Client: What surface of the target does this minibinder cover?

Consultant: The target is a DUF1320 domain-containing protein from Spirochaetota, possibly one domain of it. The site spans several helical stretches and their neighbouring loops, with a mix of hydrophobic, small and charged residues. Every structure and change in binding we discuss is a prediction, not a measurement.

Client: Here is the target: MYCQINDLFNQMDSESLKRYAGEAEDTGDEYIGRVESAISKASAEIDGYLLVKYAVPLSVSEKIYPMVVKIAVDFALFNVVSRRGFGKEANEQIIFERYKNGIEYLKKISGFSEQGKNSASSGGLPLIKSPEKMFNDWRGF

And the starting binder: SLSDEELLDLFYERAERAGEDDEAFAGFLAVAARALRRVGVSNPRFRRIMQEMFFYYAEKGDRARIDAMRAVLRASQ

A model of the two together, with the target as the first chain:
Amino acid sequence: MYCQINDLFNQMDSESLKRYAGEAEDTGDEYIGRVESAISKASAEIDGYLLVKYAVPLSVSEKIYPMVVKIAVDFALFNVVSRRGFGKEANEQIIFERYKNGIEYLKKISGFSEQGKNSASSGGLPLIKSPEKMFNDWRGF
Amino acid sequence: SLSDEELLDLFYERAERAGEDDEAFAGFLAVAARALRRVGVSNPRFRRIMQEMFFYYAEKGDRARIDAMRAVLRASQ
């Protein structure tokens, strides 16, 4: 994990996090588990981009590590807020913009591109079948 | 013995099945470790298959399987 829940509390107060991650039947701190899940999802997505050029999980000694920590916080907050769908509030727009900026940074430093599907370095197509067909229940890649 | 390309074909096939049950996932990890030792983590096809699997389990929120894939990659370093 590139960040911890306290890093999120430094960006958004606990009442706001509880509002986004909470459910009506919660009796205490159950929302914490959902925030921790958002952090775990963020770390896995980041590793998916990084593994193109870097060992995952990323070593703290890498020059990009502080930026990856920042991106992990941005992604985790995006994951928490997007549970309810995005409204028109300014803070939600900022969270979405930071998420998009993080994606662009990760693509740049990892060399990720959709053209990587057509790499011939292994003597053929990157995958035998279309990623969309292979992983029918995934988002479109 | 399998060629590098045949091993990567097997790896792809096991990735496609990994979501079926725990045995299928364990089979995917075993082939991932074997492919990693043969072609290395820098192989573009190996990286692409692992990347897709990280994205897949991230979307599902399956922390245990994500951690298991991390462990395979870490053991080769």

Is predicted binding weaker or stronger with I66K?

Consultant: Weaker. This puts a charge in place of hydrophobic Ile66 in the binder's fourth helix. Neither version has a reliable placement on the target, so there are no contacts to explain the drop. The start remains the working design.

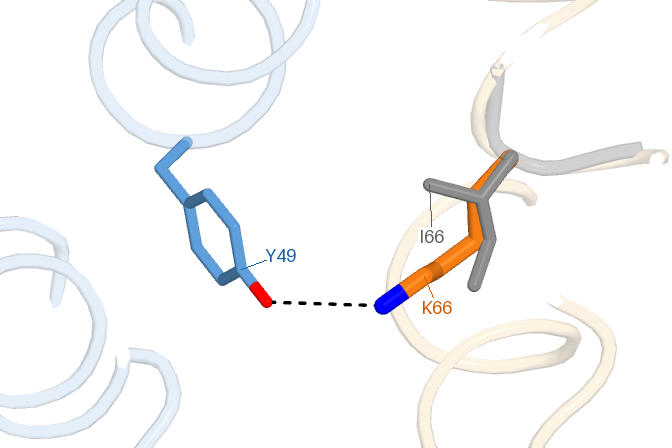
I66K near target Tyr49, with the old binder laid onto the new pose; close-ups show the old side chain gray, the new one orange and target residues blue. Here and below, any dashes link polar atoms that lie close in one sampled model; the text counts only contacts that most of the models share.

Client: With D9E, is the binder predicted to become less sticky?

Consultant: Yes, less sticky. The mutation lengthens an acidic side chain in the binder's first helix. The docking remains uncertain and offers no reason, and Asp9 stays.

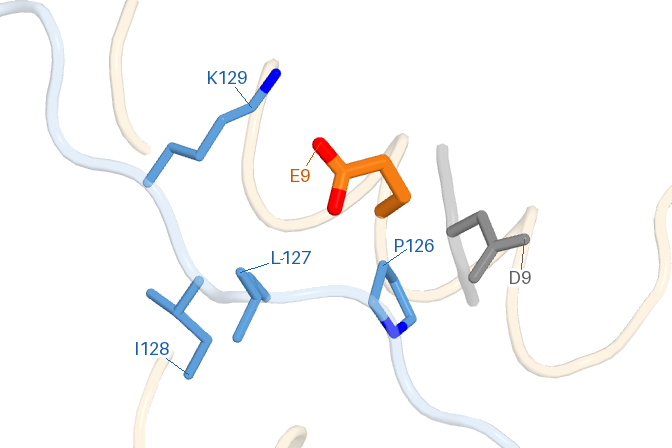
D9E with target Pro126, Leu127, Ile128 and Lys129.

Client: True or false: F55Y/R70N is expected to bind less well than the working design.

Consultant: True. The binder gains a hydroxyl in its third helix and loses a positive charge in its fourth. With no trustworthy pose and two mutations at once, neither can be singled out. Both are dropped.

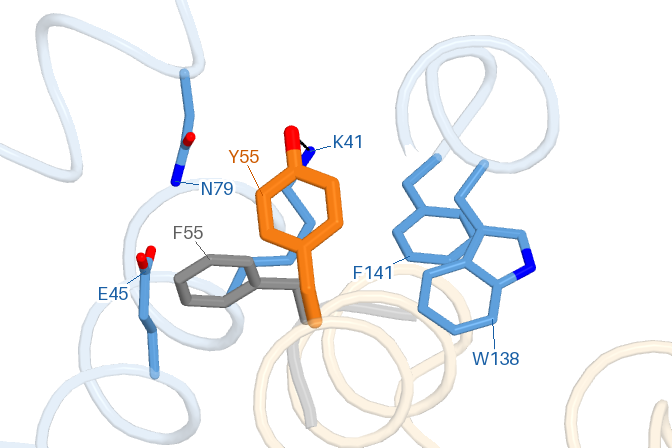
F55Y near target Lys41, Glu45 and Trp138, with the old binder laid onto the new pose.

Client: Would Y56W make predicted binding worse or better?

Consultant: Neither; it is about the same. A larger aromatic in the third helix leaves the binder's placement unresolved, and Tyr56 stays.

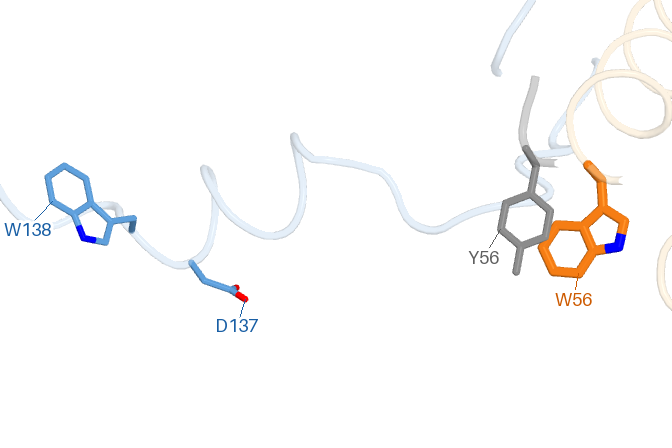
Y56W with target Asp137 and Trp138.

Client: Weaker or stronger in the prediction: Q51G?

Consultant: Stronger, and the binder now has a credible pose. Its Gly51, in the third helix, lightly touches target Gly48 and Leu51. Glycine usually costs helix stability, but removing the glutamine side chain probably lets this helix lie close against the target's. This mutant becomes the working design.

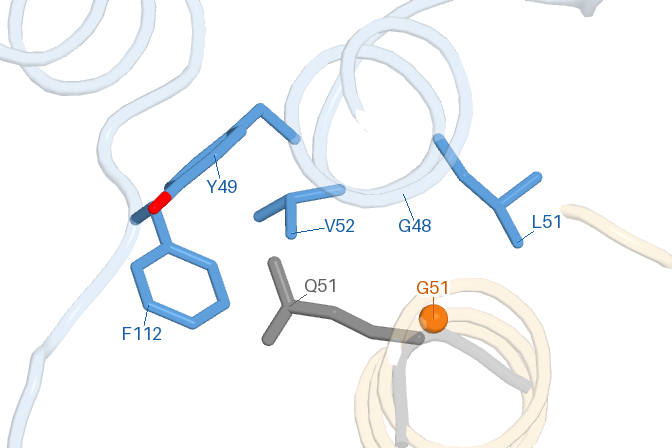
Q51G with target Gly48, Tyr49, Leu51, Val52 and Phe112.

Client: Does M53S/F55Y make the modelled binder less sticky?

Consultant: Yes, much less, and the pose becomes unreliable. Both sit in the binder's third helix, where Met53 has no lasting target contact and Phe55 rests against target Glu45, Gly48, Tyr49 and Phe112. A hydroxyl may fit poorly there, or serine may weaken the binder's fold; this mutant cannot separate the two.

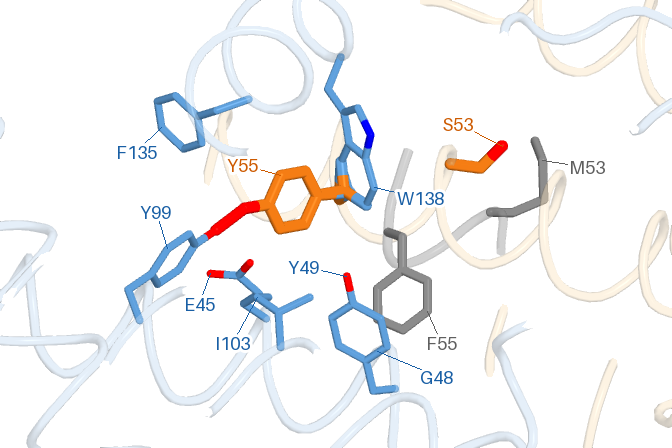
M53S/F55Y with target residues including Glu45, Gly48 and Tyr49.

Client: True or false: L73R lowers predicted binding.

Consultant: True, sharply. Leu73, in the binder's fourth helix, grazes target Leu51 and Val56, and with arginine the binder no longer docks convincingly. A long, charged side chain is probably a poor neighbour for those hydrophobic residues.

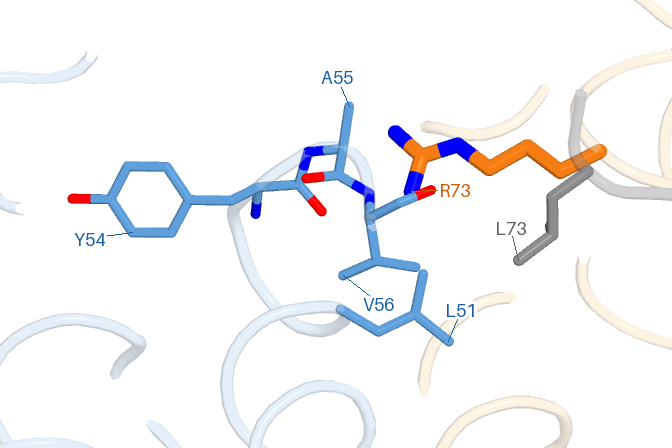
L73R laid onto the earlier design's pose, with target Leu51, Tyr54, Ala55 and Val56.

Client: Hypothetically, would M50Q make the modelled binding worse or better?

Consultant: Far worse. Met50, in the binder's third helix, lies against target Leu51, and the glutamine mutant has no dependable pose. The two side chains are similar in size, which suggests that methionine's hydrophobic character matters, for this contact or for the binder's own core.

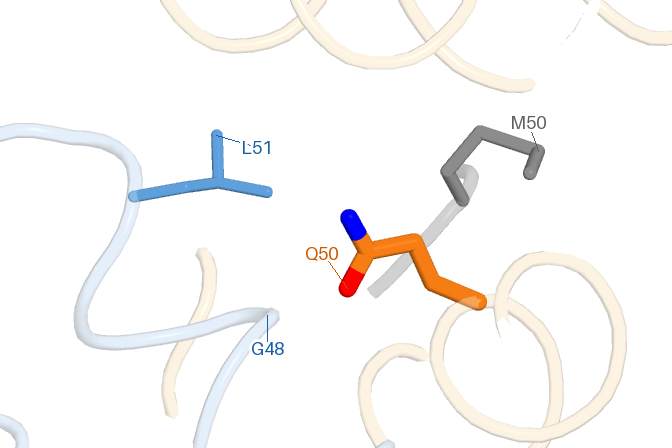
M50Q with target Gly48 and Leu51.

Client: Is A15I/E59D predicted to be weaker or stronger?

Consultant: Stronger, though the contacts do not show why. Binder position 15, in the first helix, makes no sustained target contact with either residue. In the third helix, Asp59 just brushes target Lys41, as Glu59 does. The pose shifts, and binder Arg47 loses its hydrogen bond to the backbone of target Leu51. Neither mutation can take sole credit, and both join the working design.

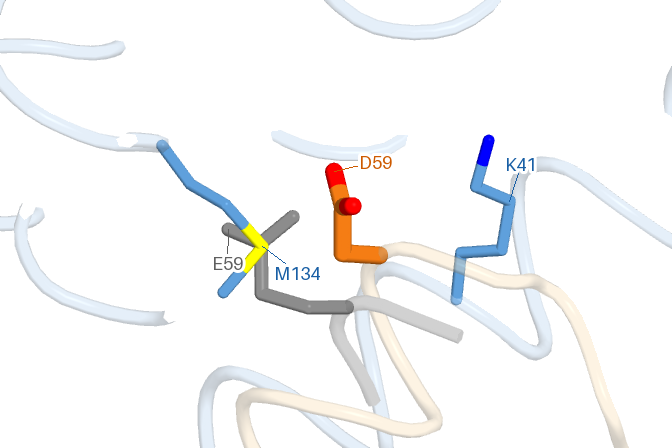
A15I/E59D with target Lys41 and Met134.

Client: On this new background, is L73R expected to make the binder less sticky?

Consultant: Yes, far less. Binder Leu73 now sits firmly against target Leu51, and arginine again leaves the placement uncertain, consistent with a spot that prefers a nonpolar side chain.

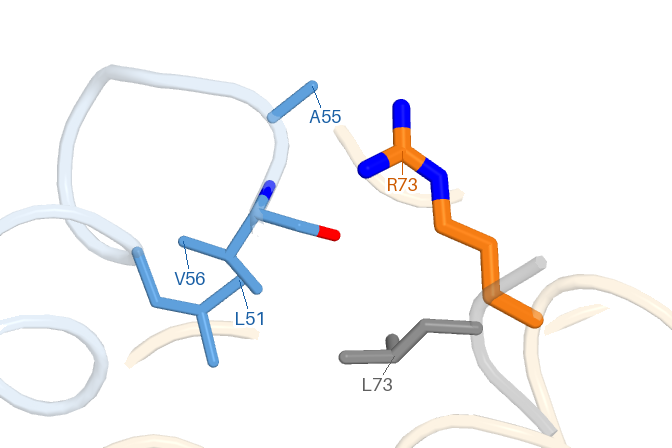
L73R laid onto the earlier design's pose, with target Leu51, Ala55 and Val56.

Client: True or false: G61W/L73Y falls short of the working design in predicted binding.

Consultant: True, by a wide margin, and no clear pose remains. Gly61, in a binder loop, only skims target Lys41, and tryptophan could crowd it or strain the loop. Tyrosine puts a bulky ring where binder Leu73 meets target Leu51. Either could be responsible.

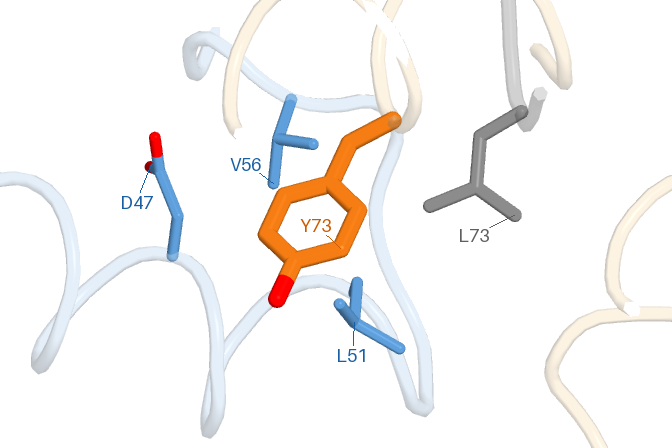
L73Y with target Asp47, Leu51 and Val56.

Client: Would F55I be expected to make binding worse or better?

Consultant: Better. Binder Ile55 keeps phenylalanine's contacts with target Gly48, Tyr49 and Phe112, but gives up Glu45 and Phe135. As the pose shifts, binder Arg47 trades its hydrogen bond to the backbone of target Val52 for bonds to the backbones of Leu51 and Tyr54. Binder Glu52 settles against target Phe112, while binder Arg70 loses a hydrogen bond to target Ser43. The smaller hydrophobic side chain seems to let the helix seat better, and it enters the working design.

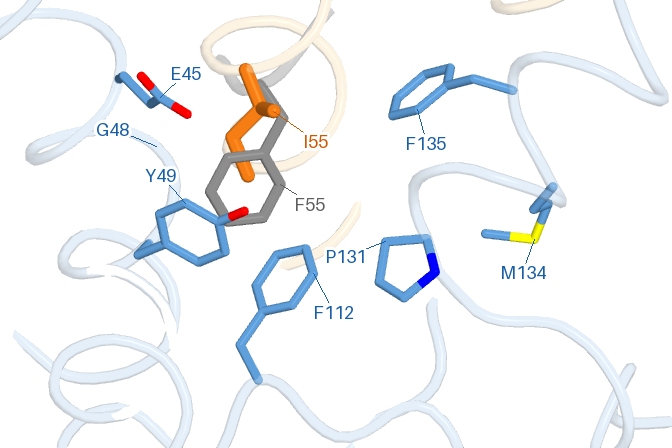
F55I with target residues including Gly48, Tyr49, Phe112 and Phe135.

Client: With Ile55 in place, is L73R weaker or stronger in the model?

Consultant: Much weaker. Binder Leu73 still leans on target Leu51, and arginine again costs the binder its defined pose. The same result on three backgrounds makes a mismatch between charge and a hydrophobic spot more plausible.

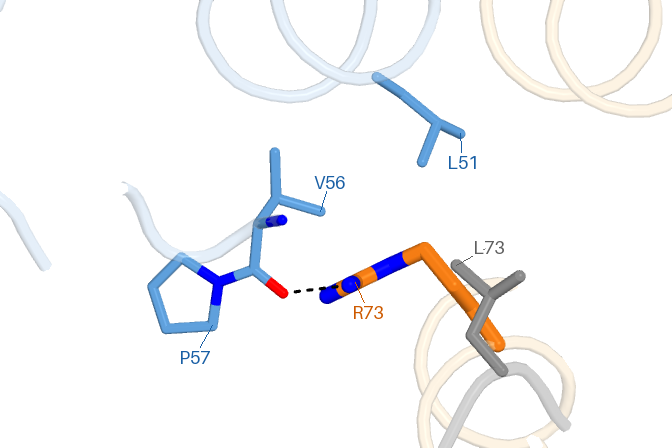
L73R with target Leu51, Val56 and Pro57.

Client: Does predicted stickiness fall with R48K/I55F?

Consultant: Yes, steeply, and the docking becomes doubtful. Arg48, in the binder's third helix, lies against target Phe112 and Ala120 and hydrogen bonds to the backbone of Ser113. Lysine keeps the charge but lacks arginine's flat, multi-donor tip. I55F also undoes the preceding gain against target Gly48, Tyr49 and Phe112. Earlier designs dock with Phe55, which casts suspicion on the lysine, but its effect is not isolated.

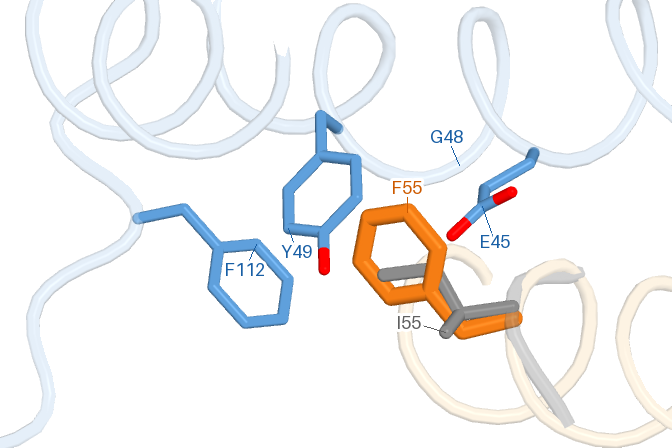
I55F laid onto the earlier design's pose, with target Glu45, Gly48, Tyr49 and Phe112.

Client: True or false: with F54Y, the binder is predicted to bind less well.

Consultant: True, far less well. In the binder's third helix, either ring rests on target Asp47, Gly48 and Leu51. The pose shifts, and binder Arg47 even gains packing against target Leu51. The contacts do not account for the loss; perhaps the hydroxyl is awkward to accommodate there.

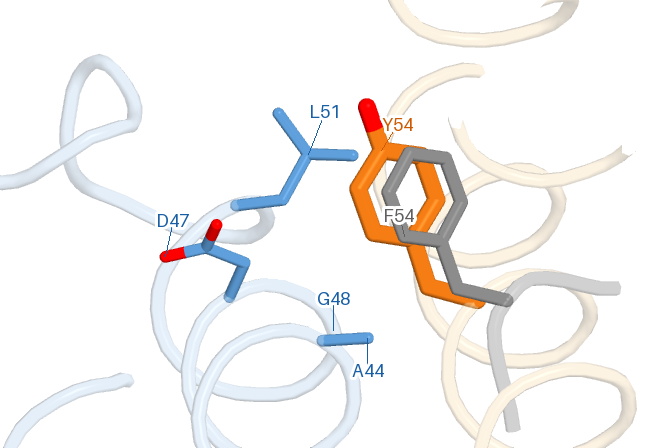
F54Y with target Ala44, Asp47, Gly48 and Leu51.

Client: Would D9A make the computed binding worse or better?

Consultant: Worse. Binder Asp9 makes a glancing contact with target Ser122 that alanine does not sustain. The pose shifts, with binder Arg47 gaining packing on target Leu51 and binder Arg48 a hydrogen bond to the backbone of target Gly116, yet the mutant still loses ground. Since glutamate also fares worse here, aspartate's length may matter as well as its charge.

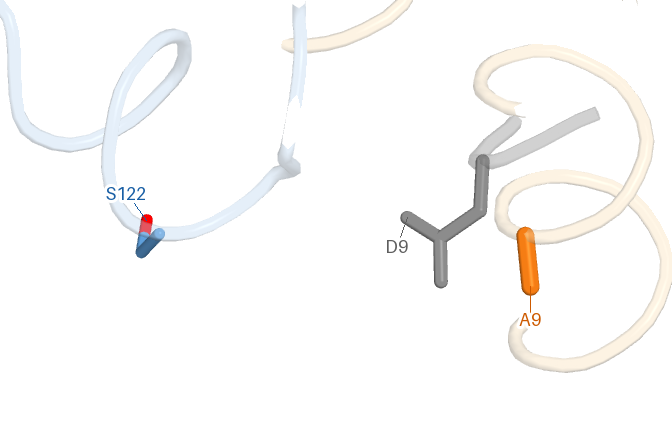
D9A with target Ser122.

Client: Weaker or stronger, as predicted: I15K?

Consultant: Much stronger, and it is carried forward. Neither residue at binder position 15 holds a target contact. Elsewhere, binder Arg47 gains packing on target Leu51, and binder Arg48 gains a hydrogen bond to the backbone of target Phe112. That Arg47 contact also appears in weaker mutants, so it is an unlikely explanation alone. The benefit looks indirect, perhaps through the binder's surface charge or helix packing.

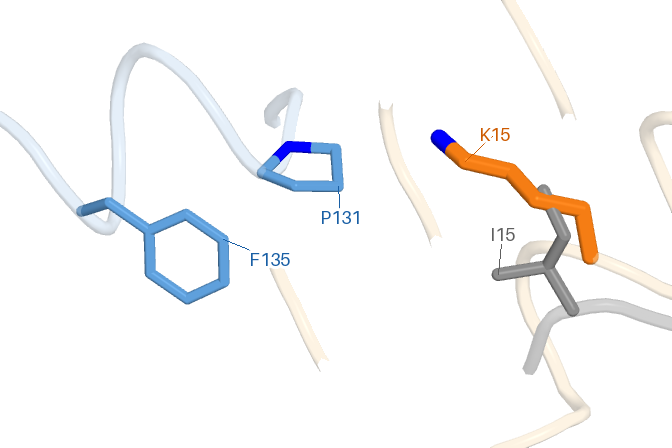
I15K with target Pro131 and Phe135.

Client: Which design comes out best overall?

Consultant: That last mutant, A15K/Q51G/F55I/E59D relative to the start. Its predicted binding is far better than the start's, and its interface is modelled with confidence.

Its sequence is: SLSDEELLDLFYERKERAGEDDEAFAGFLAVAARALRRVGVSNPRFRRIMGEMFIYYADKGDRARIDAMRAVLRASQ

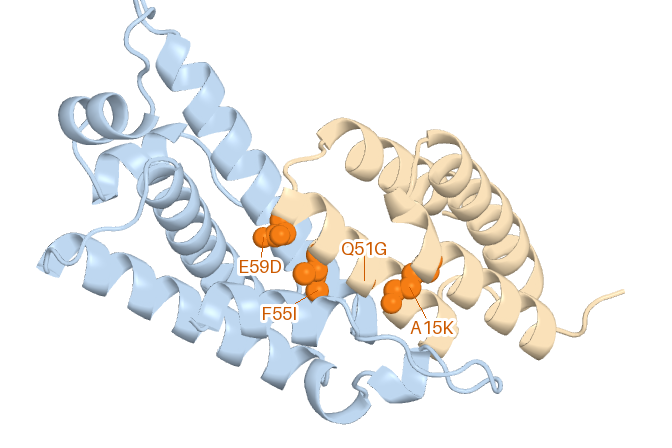
The final complex, with the target pale blue, the binder pale orange and side chains that differ from the start as orange spheres.

Client: So what does this target want from a binder?

Consultant: The predictions favor a closely seated third helix, with glycine at binder position 51. Binder Phe54 covers target Ala44, Asp47 and Gly48, while the compact, hydrophobic Ile55 meets target Gly48, Tyr49 and Phe112. In the fourth helix, nonpolar Ile66 and Leu73 cover target Ala44 and Leu51 respectively.

Arginines supply the polar anchors. Binder Arg45 hydrogen bonds to the backbone of target Ala120, Arg47 to those of Leu51 and Tyr54, and Arg48 to those of Phe112 and Gly116. Binder Arg48 and Arg70 also form salt bridges with target Glu132 and Asp47 respectively. At the rim, binder Tyr12 rests on target Ala120 and Ser121, and binder Glu13 on target Leu125.

Away from the main contacts, the predictions favor keeping binder Asp9 and placing lysine at 15. They argue against arginine at 73, tyrosine at 54, glutamine at 50 and, on evidence without a reliable pose, lysine at 66.